Target, a ToxN/AbiQ family toxin from a Megamonas type III toxin-antitoxin system (possibly a single domain of it): MNKLRLYEINQDYLNYLHAIDNKVSLEHKQANKRKFVGIVLEINDIKYFAPLSSPKEKHKRLKENIDIYKIKNGELGVINFNNMIPVNDRLFTMVDLSKIKQVSYRYLMLEQLRIFNDDYEKITKKAKKIYSLRYKSYFNISIKNRCCD

Starting design, a helical minibinder of 73 residues: EDLTKYTLKQLAAMKKKAERDYSRVRKRIKRLMAAGGSPKIMEQLVNAYVRLENLIDDIFDILQEEKKKRAQQ

Backbone model:
């Protein structure tokens, strides 16, 4: 685990996780190719991915904290570690930037990659800390919610 | 292209050159954006940027795999 990349994650798996925990992000069908930053953490051969948000004006005003990483102070979006998920090897696909049709979007993703890879150690430390503090609670909460319908 | 035909020393030199080219292309993109330049030239530069990113990533993966393998010996 030595360089961060952009991934798409199997939609059926995301739907399954969302059914267990409403906090797992889902996308509209056509716009639903949510991008994830990974591999931000690997523990016991389990790989973890954090969702990437497209740039929005509100991202500039967010305070940096344990839960998020602001890409260029929010100008290029955020990585949300609070919604980090484990993903089996067969359920993620590396984004092929050469196939992204819109030039401005291609350039945005290239700049995101450059910036958060310059901060690789900070990002992976955030992922490890969130795992330690919240991963067991996140999973247990999801199971509890299902059992207590 | 076929990176398996190169020595590790050659790959390291290729990566270093590609990183310099990557920095130069990025600077050209920024200048063109500021000047409001041709969309065709912009697309060519962004395509070069992607090709360089992919090349750097591919070489990095090979070098990291070899480093890991040697650390286990």
């Amino acid at each position: 685990m030595n360089k961060l990349r952009l991934y798409e994650i199997n939609q059926d798996y995301l739907n399954y996780l969302h059914a267990i925990d409403n906090k797992v992000s889902l996308e509209h069908k056509q716009a639903n190719k949510r991008k994830f930053v990974g591999i931000v953490l690997e523990i016991n051969d389990i790989k973890y991915f954090a969702p990437l948000s497209s740039p929005k004006e509100k991202h500039k005003r967010l305070k940096e904290n344990i839960d998020i990483y602001k890409i260029k102070n929010g100008e290029l979006g955020v990585i949300n570690f609070n919604n980090m998920i484990p993903v089996n090897d067969r359920l993620f696909t590396m984004v092929d930037l050469s196939k992204i049709k819109q030039v401005s979007y291609r350039y945005l993703m290239l700049e995101q990659l450059r910036i958060f890879n310059d901060d690789y150690e900070k990002i992976t430390k955030k992922a490890k800390k969130i795992y330690s503090l919240r991963y067991k609670s996140y999973f247990n909460i999801s199971i509890k919610n299902r059992c207590c319908d | 292209e076929d990176l398996t035909k190169y020595t590790l020393k050659q790959l390291a030199a290729m990566k270093k050159k590609a990183e310099r080219d990557y920095s130069r292309v990025r600077k050209r993109i920024k200048r063109l954006m500021a000047a409001g330049g041709s969309p065709k030239i912009m697309e060519q530069l962004v395509n070069a940027y992607v090709r360089l990113e992919n090349l750097i990533d591919d070489i990095f993966d090979i070098l990291q795999e070899e480093k890991k393998k040697r650390a286990q010996q």

The site on the target combined the N-terminal loop (Met1, Asn2, Lys3, Arg5), Met94 on a strand, loop residues Lys72 and Asp96, and a helical surface made of Leu97, Ser98, Val103, Arg106, Tyr107, Leu110, Glu111, Leu113 and Arg114. The starting design could not be placed reliably on the target. Each mutant was made from the best design so far, called the parent, and compared with it. All structures and outcomes here were computed, not measured.

When p.Arg26Gln was introduced, the predicted complex was weaker. The edit removed a positive charge from the binder's first helix and shortened the side chain. Neither version settled into a dependable pose, so no contact could explain the decline. The starting design remained the parent.

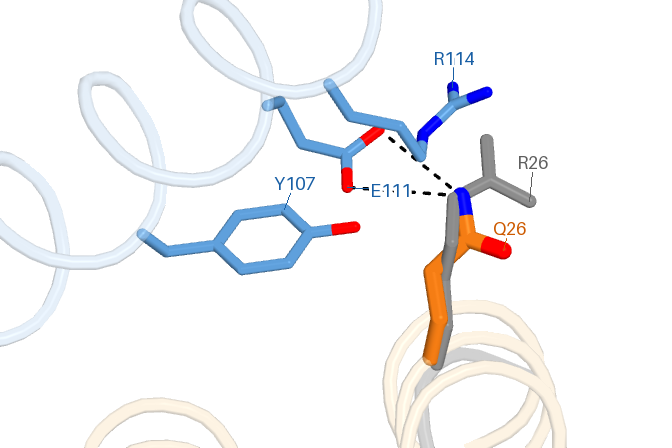
The p.Arg26Gln edit, with the old side chain in gray, the new one in orange, and target Tyr107, Glu111 and Arg114 in blue. Only one of the repeated predictions is pictured each time, with dashes for its possible hydrogen bonds; a bond that most other predictions lack is treated as absent in the text.

The p.Val50Thr + p.Ile56Phe change greatly helped predicted binding, and a defined pose emerged. On the binder's second helix, Thr50 lay against target Leu97, Ser98 and Arg106 and hydrogen-bonded to that arginine, while Phe56 rested on target Lys3. Threonine keeps the shape of valine but adds a hydroxyl, which plausibly suited this partly polar patch, and a phenyl ring can cover the aliphatic stem of a lysine. Neither edit could be credited alone, and both were carried forward.

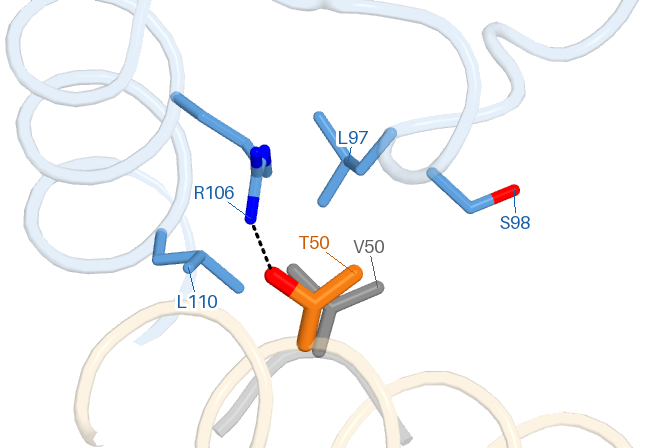
The p.Val50Thr edit beside target Leu97, Ser98, Arg106 and Leu110.

Relative to the new parent, p.Leu63Ile seemed to leave modelled complex formation unaffected. Neither isomer kept a consistent contact with the target from this position, late in the second helix, so moving the branch point probably had little to act on. Leucine was retained.

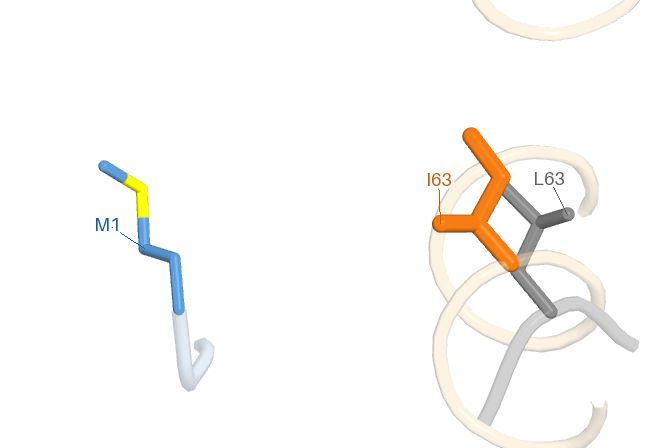
The p.Leu63Ile edit, shown with target Met1.

With p.Val46Ile, computed binding was essentially unchanged. Binder Val46, on the second helix, sat against target Val103, Arg106 and Tyr107, and isoleucine kept the valine and tyrosine but lost the arginine. Elsewhere, binder Arg26 met target Glu111, binder Lys30 formed a salt bridge with the same glutamate, and binder Asp57 leaned on target Arg5. These shifts brought no net advantage, and the edit was dropped.

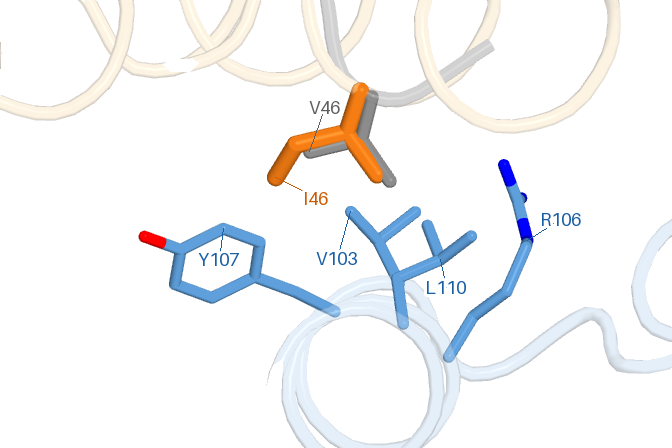
The p.Val46Ile edit among target Val103, Arg106, Tyr107 and Leu110.

Applied to this binder, p.Thr50Leu was predicted to be detrimental to binding. Leucine still touched target Leu97 and Ser98 and now reached Leu110, but it gave up both the packing and the hydrogen bond with target Arg106. A small polar group next to that arginine therefore appeared to be worth more than extra hydrophobic bulk. Binder Thr50 stayed.

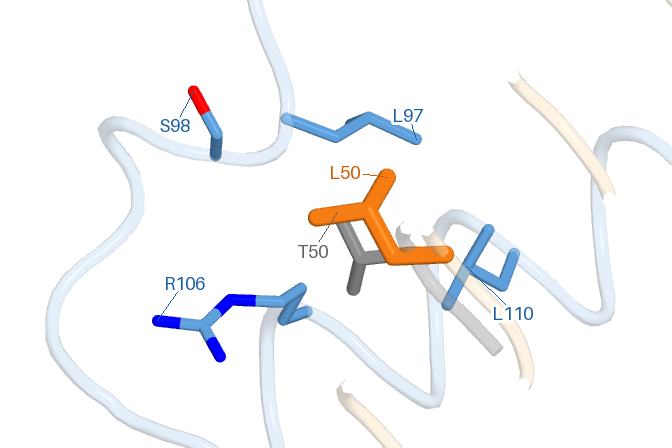
The p.Thr50Leu edit with target Leu97, Ser98, Arg106 and Leu110.

When p.Glu43Thr + p.Lys67Arg was introduced, the modelled complex was about as tight as before. Near the start of the second helix, threonine contacted target Val103 just as glutamate had. Toward the other end, arginine settled against target Met1, which lysine had only grazed, and binder Asp57 gained packing with target Arg5. Both edited positions seemed tolerant, and the parent was kept.

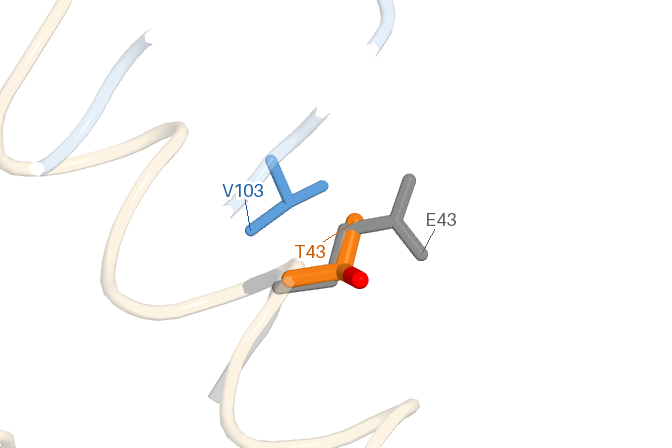
The p.Glu43Thr edit next to target Val103.

The p.Phe60Gln change severely hurt predicted binding. From the second helix, binder Phe60 had covered target Met1, Asn2 and Lys3; with glutamine there, the binder no longer had a reliable placement at all. The broad, nonpolar ring probably anchored the helix to the target's N-terminal loop in a way that a flexible amide could not. The mutant was discarded.

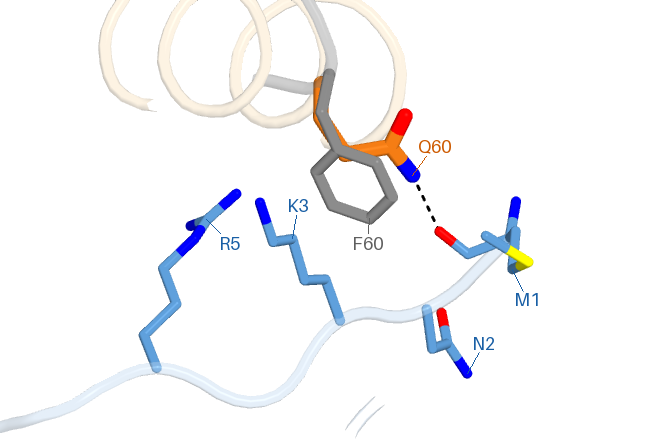
The p.Phe60Gln edit beside target Met1, Asn2, Lys3 and Arg5.

Relative to the parent, p.Tyr49Val seemed to favor complex formation in the prediction. Binder Tyr49, on the second helix, had pressed against target Tyr107, Leu110 and Glu111, with hydrogen bonds to Glu111 and the Leu110 backbone, whereas valine merely brushed Leu110. Those local losses did not explain the gain.

Farther away, new contacts joined binder Lys15 to target Met1, binder Glu53 to target Leu113, and binder Phe60 to target Arg5, while binder Phe56 and Asp57 lost their packing against target Lys3. One reading was that removing the bulky ring let the helices seat more comfortably across the site. This mutant became the parent.

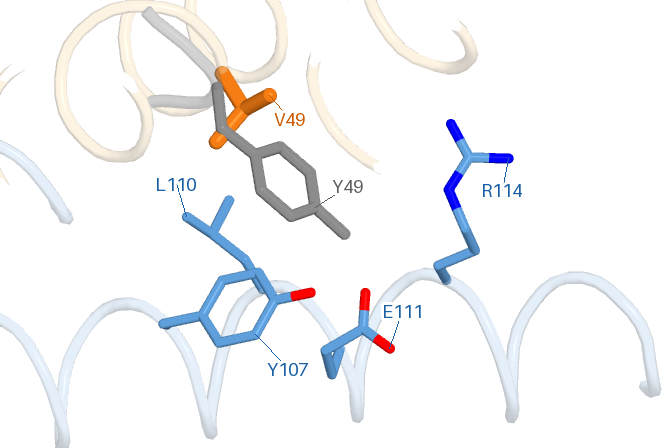
The p.Tyr49Val edit with target Tyr107, Leu110, Glu111 and Arg114.

With p.Ile29Thr + p.Asn54Met, computed binding suffered badly. On the first helix, threonine still met target Tyr107, though with less nonpolar surface than isoleucine offered. On the second, methionine lay against target Ser98, where asparagine had only skimmed Asp96 and Ser98. Binder Val49 and Phe56 gained packing on target Leu110 and Lys3, respectively, but binder Lys15, Val46 and Glu53 lost theirs on target Met1, Arg106 and Leu113. This mutant alone could not separate the two edits, and neither was kept.

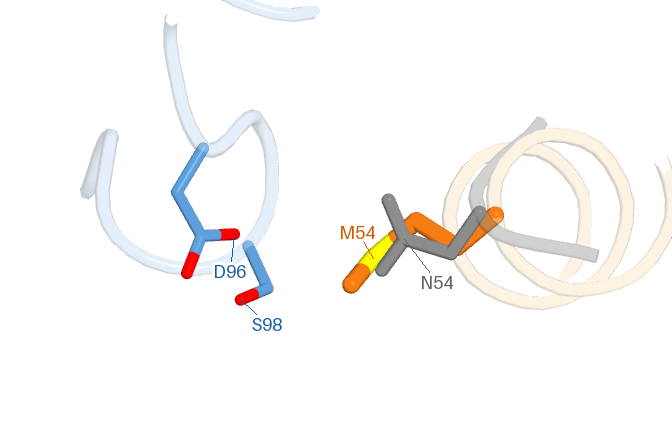
The p.Asn54Met edit near target Asp96 and Ser98.

Applied to the parent, p.Lys30Leu + p.Met42Leu was predicted to be neutral for binding. Binder Lys30 had been close to the like charge of target Lys72, and leucine removed that pairing while lightly touching target Tyr107. At binder position 42, a faint contact with target Val103 disappeared. Binder Asp57 gained a backbone hydrogen bond with target Arg5, and binder Tyr22 came off target Arg114. Any relief of repulsion was apparently small or offset, so the parent stood.

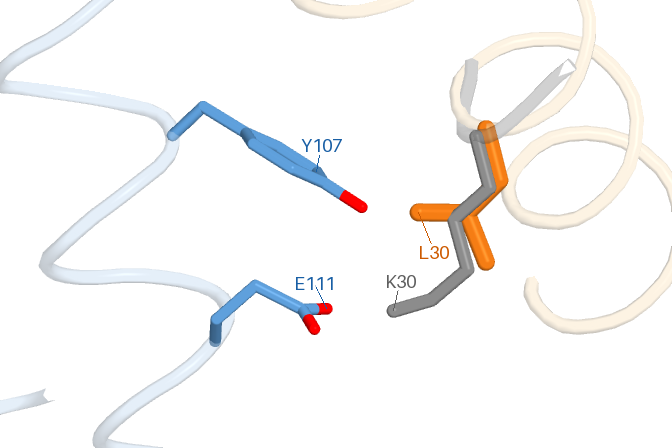
The p.Lys30Leu edit alongside target Tyr107 and Glu111.

When p.Glu53His + p.Lys69Arg was introduced, the predicted complex was about equally stable. Binder Glu53 had formed a salt bridge with target Lys3 and rested on Leu110 and Leu113; histidine lacked the bridge and lay on target Leu97 and Leu110. Binder position 69 made no lasting contact either way. Packing was gained at binder Phe56 and Asp57 and lost at Lys15, Tyr22 and, in part, Phe60. The salt bridge thus looked replaceable, but the edits were not adopted.

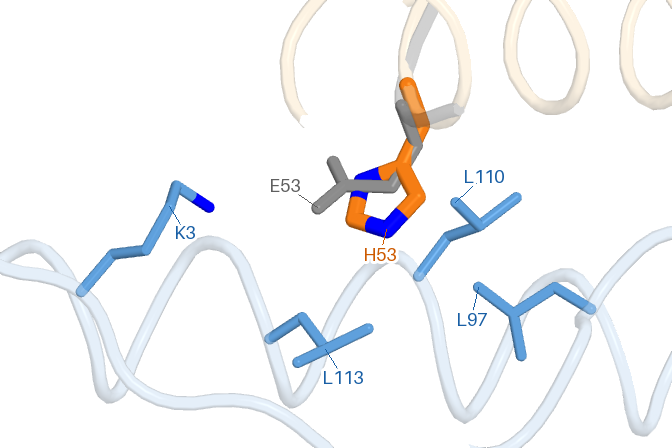
The p.Glu53His edit among target Lys3, Leu97, Leu110 and Leu113.

The p.Lys16Ala change was neutral for modelled binding. Neither lysine nor alanine engaged the target steadily from this first-helix position, which likely explained why the long charged side chain was dispensable. A backbone hydrogen bond appeared between binder Asp57 and target Arg5 without evident benefit, and the parent was unchanged.

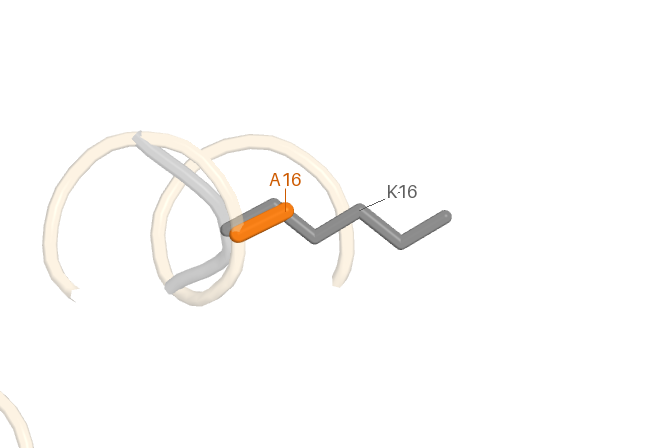
The p.Lys16Ala edit, with no target residue near enough to be drawn.

Relative to the parent, p.Asp61Glu seemed to disfavor computed complex formation. Binder Asp61, on the second helix, had made a salt bridge with target Arg5. Glutamate carried the same charge yet hardly touched the arginine, suggesting that its extra methylene put the carboxylate out of position. New packing of binder Asp57 on that arginine did not compensate, and aspartate was retained.

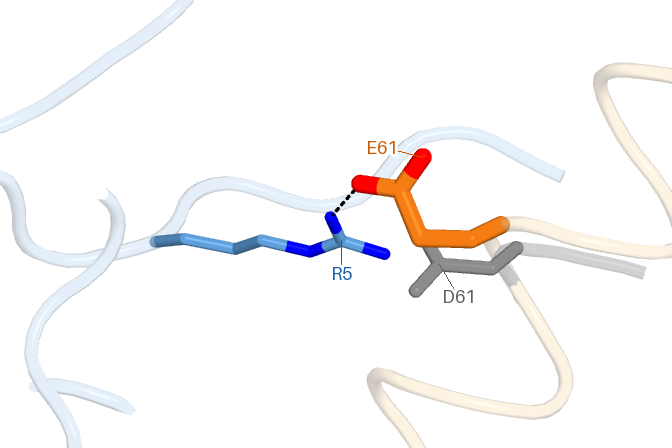
The p.Asp61Glu edit next to target Arg5.

With p.Asn54Met + p.Lys67Ala, predicted binding was largely unaffected. Methionine again replaced glancing contacts at target Asp96 and Ser98 with firmer packing on Ser98, while binder position 67 had no persistent partner before or after. Binder Glu53 reached target Leu97, and binder Asp57 made a backbone hydrogen bond with target Arg5. The added contacts appeared to count for little, and neither edit was carried forward.

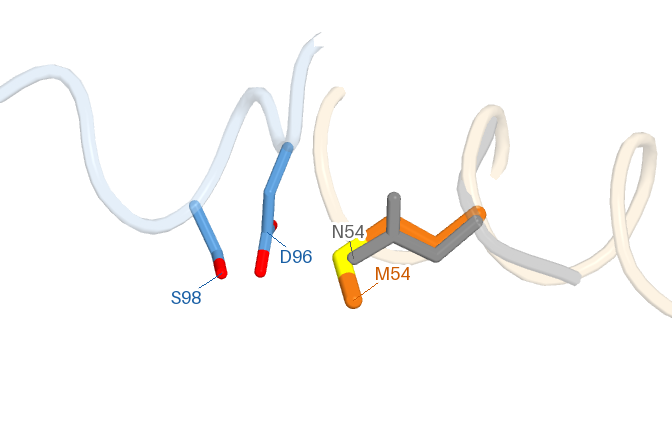
The p.Asn54Met edit, drawn with target Asp96 and Ser98.

Applied to this binder, p.Val49Met + p.Phe56Ile was predicted to be detrimental to binding. Methionine lay against target Tyr107 and Leu110, where valine had scarcely reached the leucine. Isoleucine, the starting residue at binder position 56, grazed target Lys3 much as phenylalanine did. Binder Asp57 gained packing on target Arg5, but binder Lys15 left target Met1, binder Tyr22 left target Arg114, and binder Glu53 lost its salt bridge to target Lys3. This fitted the idea that bulk at position 49 unsettled distant contacts, although the loss of the ring at 56 could also have contributed. The parent was kept.

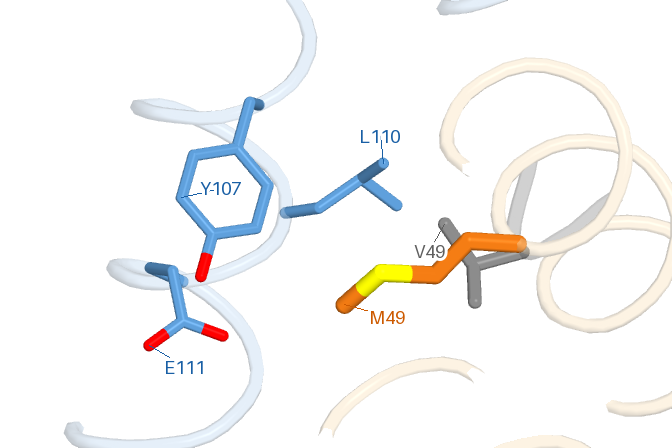
The p.Val49Met edit beside target Tyr107, Leu110 and Glu111.

When p.Asn54Met was introduced alone, the modelled complex was neither clearly tighter nor weaker. Methionine rested on target Ser98, which asparagine had only brushed, while binder Thr50 lost its contact with that serine and binder Glu53 gained target Leu97. The edit was not adopted. Its neutrality pointed to p.Ile29Thr as the likely cause of the earlier large loss, alone or in combination, perhaps because target Tyr107 needed a fuller hydrophobic partner.

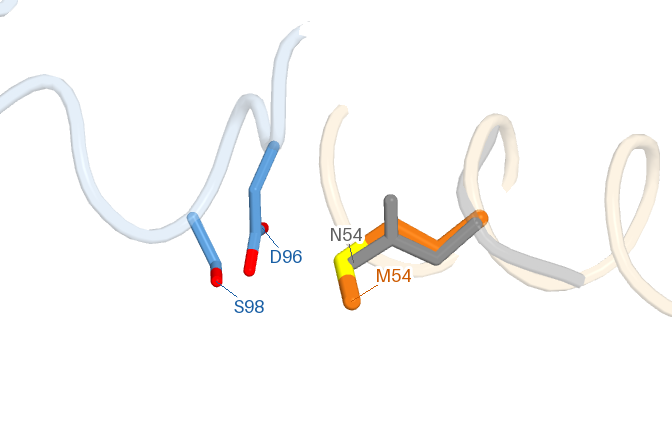
The p.Asn54Met edit alongside target Asp96 and Ser98.

The p.Met33Leu + p.Asp61Phe change sharply hurt predicted binding. On the first helix, leucine preserved methionine's contact with target Tyr107. Phenylalanine met target Met94 but could not replace aspartate's salt bridge to target Arg5. Losing that bridge was a plausible cause, in line with p.Asp61Glu, though an effect of the branched leucine could not be excluded. The mutant was set aside.

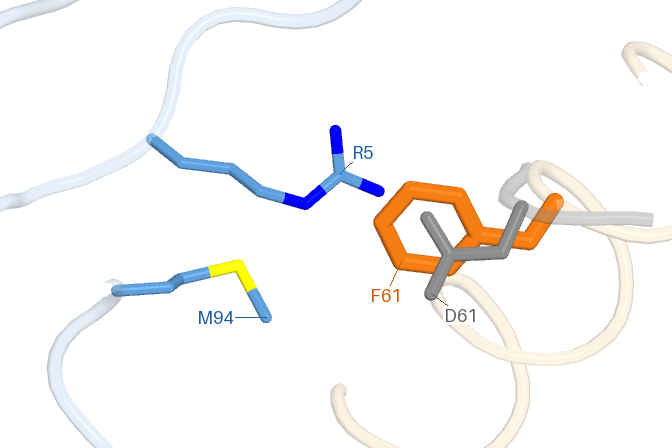
The p.Asp61Phe edit with target Arg5 and Met94.

The best design overall carried p.Tyr49Val + p.Val50Thr + p.Ile56Phe. It had a confidently modelled interface and was predicted to bind far better than the start.

Final sequence: EDLTKYTLKQLAAMKKKAERDYSRVRKRIKRLMAAGGSPKIMEQLVNAVTRLENLFDDIFDILQEEKKKRAQQ

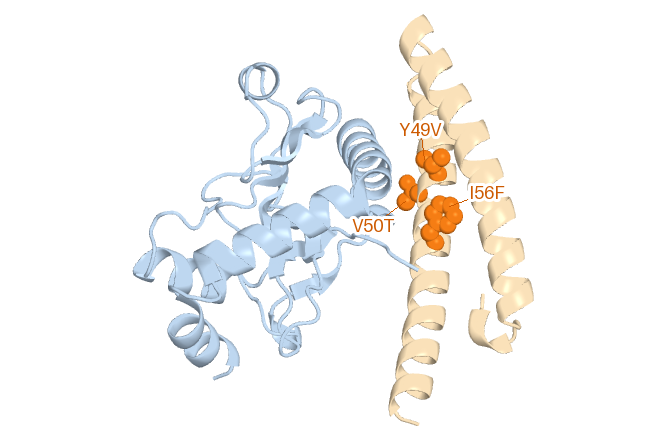
The whole final complex, with the target in pale blue, the binder in pale orange, and side chains that differ from the start as orange spheres.

Taken together, the predictions favored a binder whose second helix spanned the target's N-terminal loop and helical surface. At the basic loop, they favored an aromatic ring at binder position 60, lying over target Met1, Asn2, Lys3 and Arg5, with acidic neighbors. Binder Asp61 paired with target Arg5, and binder Asp57, which was never edited, bridged target Lys3 and Arg5. Binder Glu53 was more negotiable, and the contribution of Phe56 was never isolated.

On the helical surface, the predictions favored a small hydrogen-bonding residue at binder position 50, facing target Arg106 along with binder Asn47, and a compact hydrophobic residue at 49. Valine or isoleucine served at binder position 46, against target Val103 and Tyr107, and binder Ile29 and Met33 gave that tyrosine nonpolar cover from the first helix. Binder Arg26 added a salt bridge to target Glu111. The edits to avoid were glutamine at 26 or 60, leucine at 50, a longer acid at 61, and probably bulk at 49, a smaller polar residue at 29 or loss of the charge at 61. Extra contact at binder positions 54 and 67 brought no predicted gain.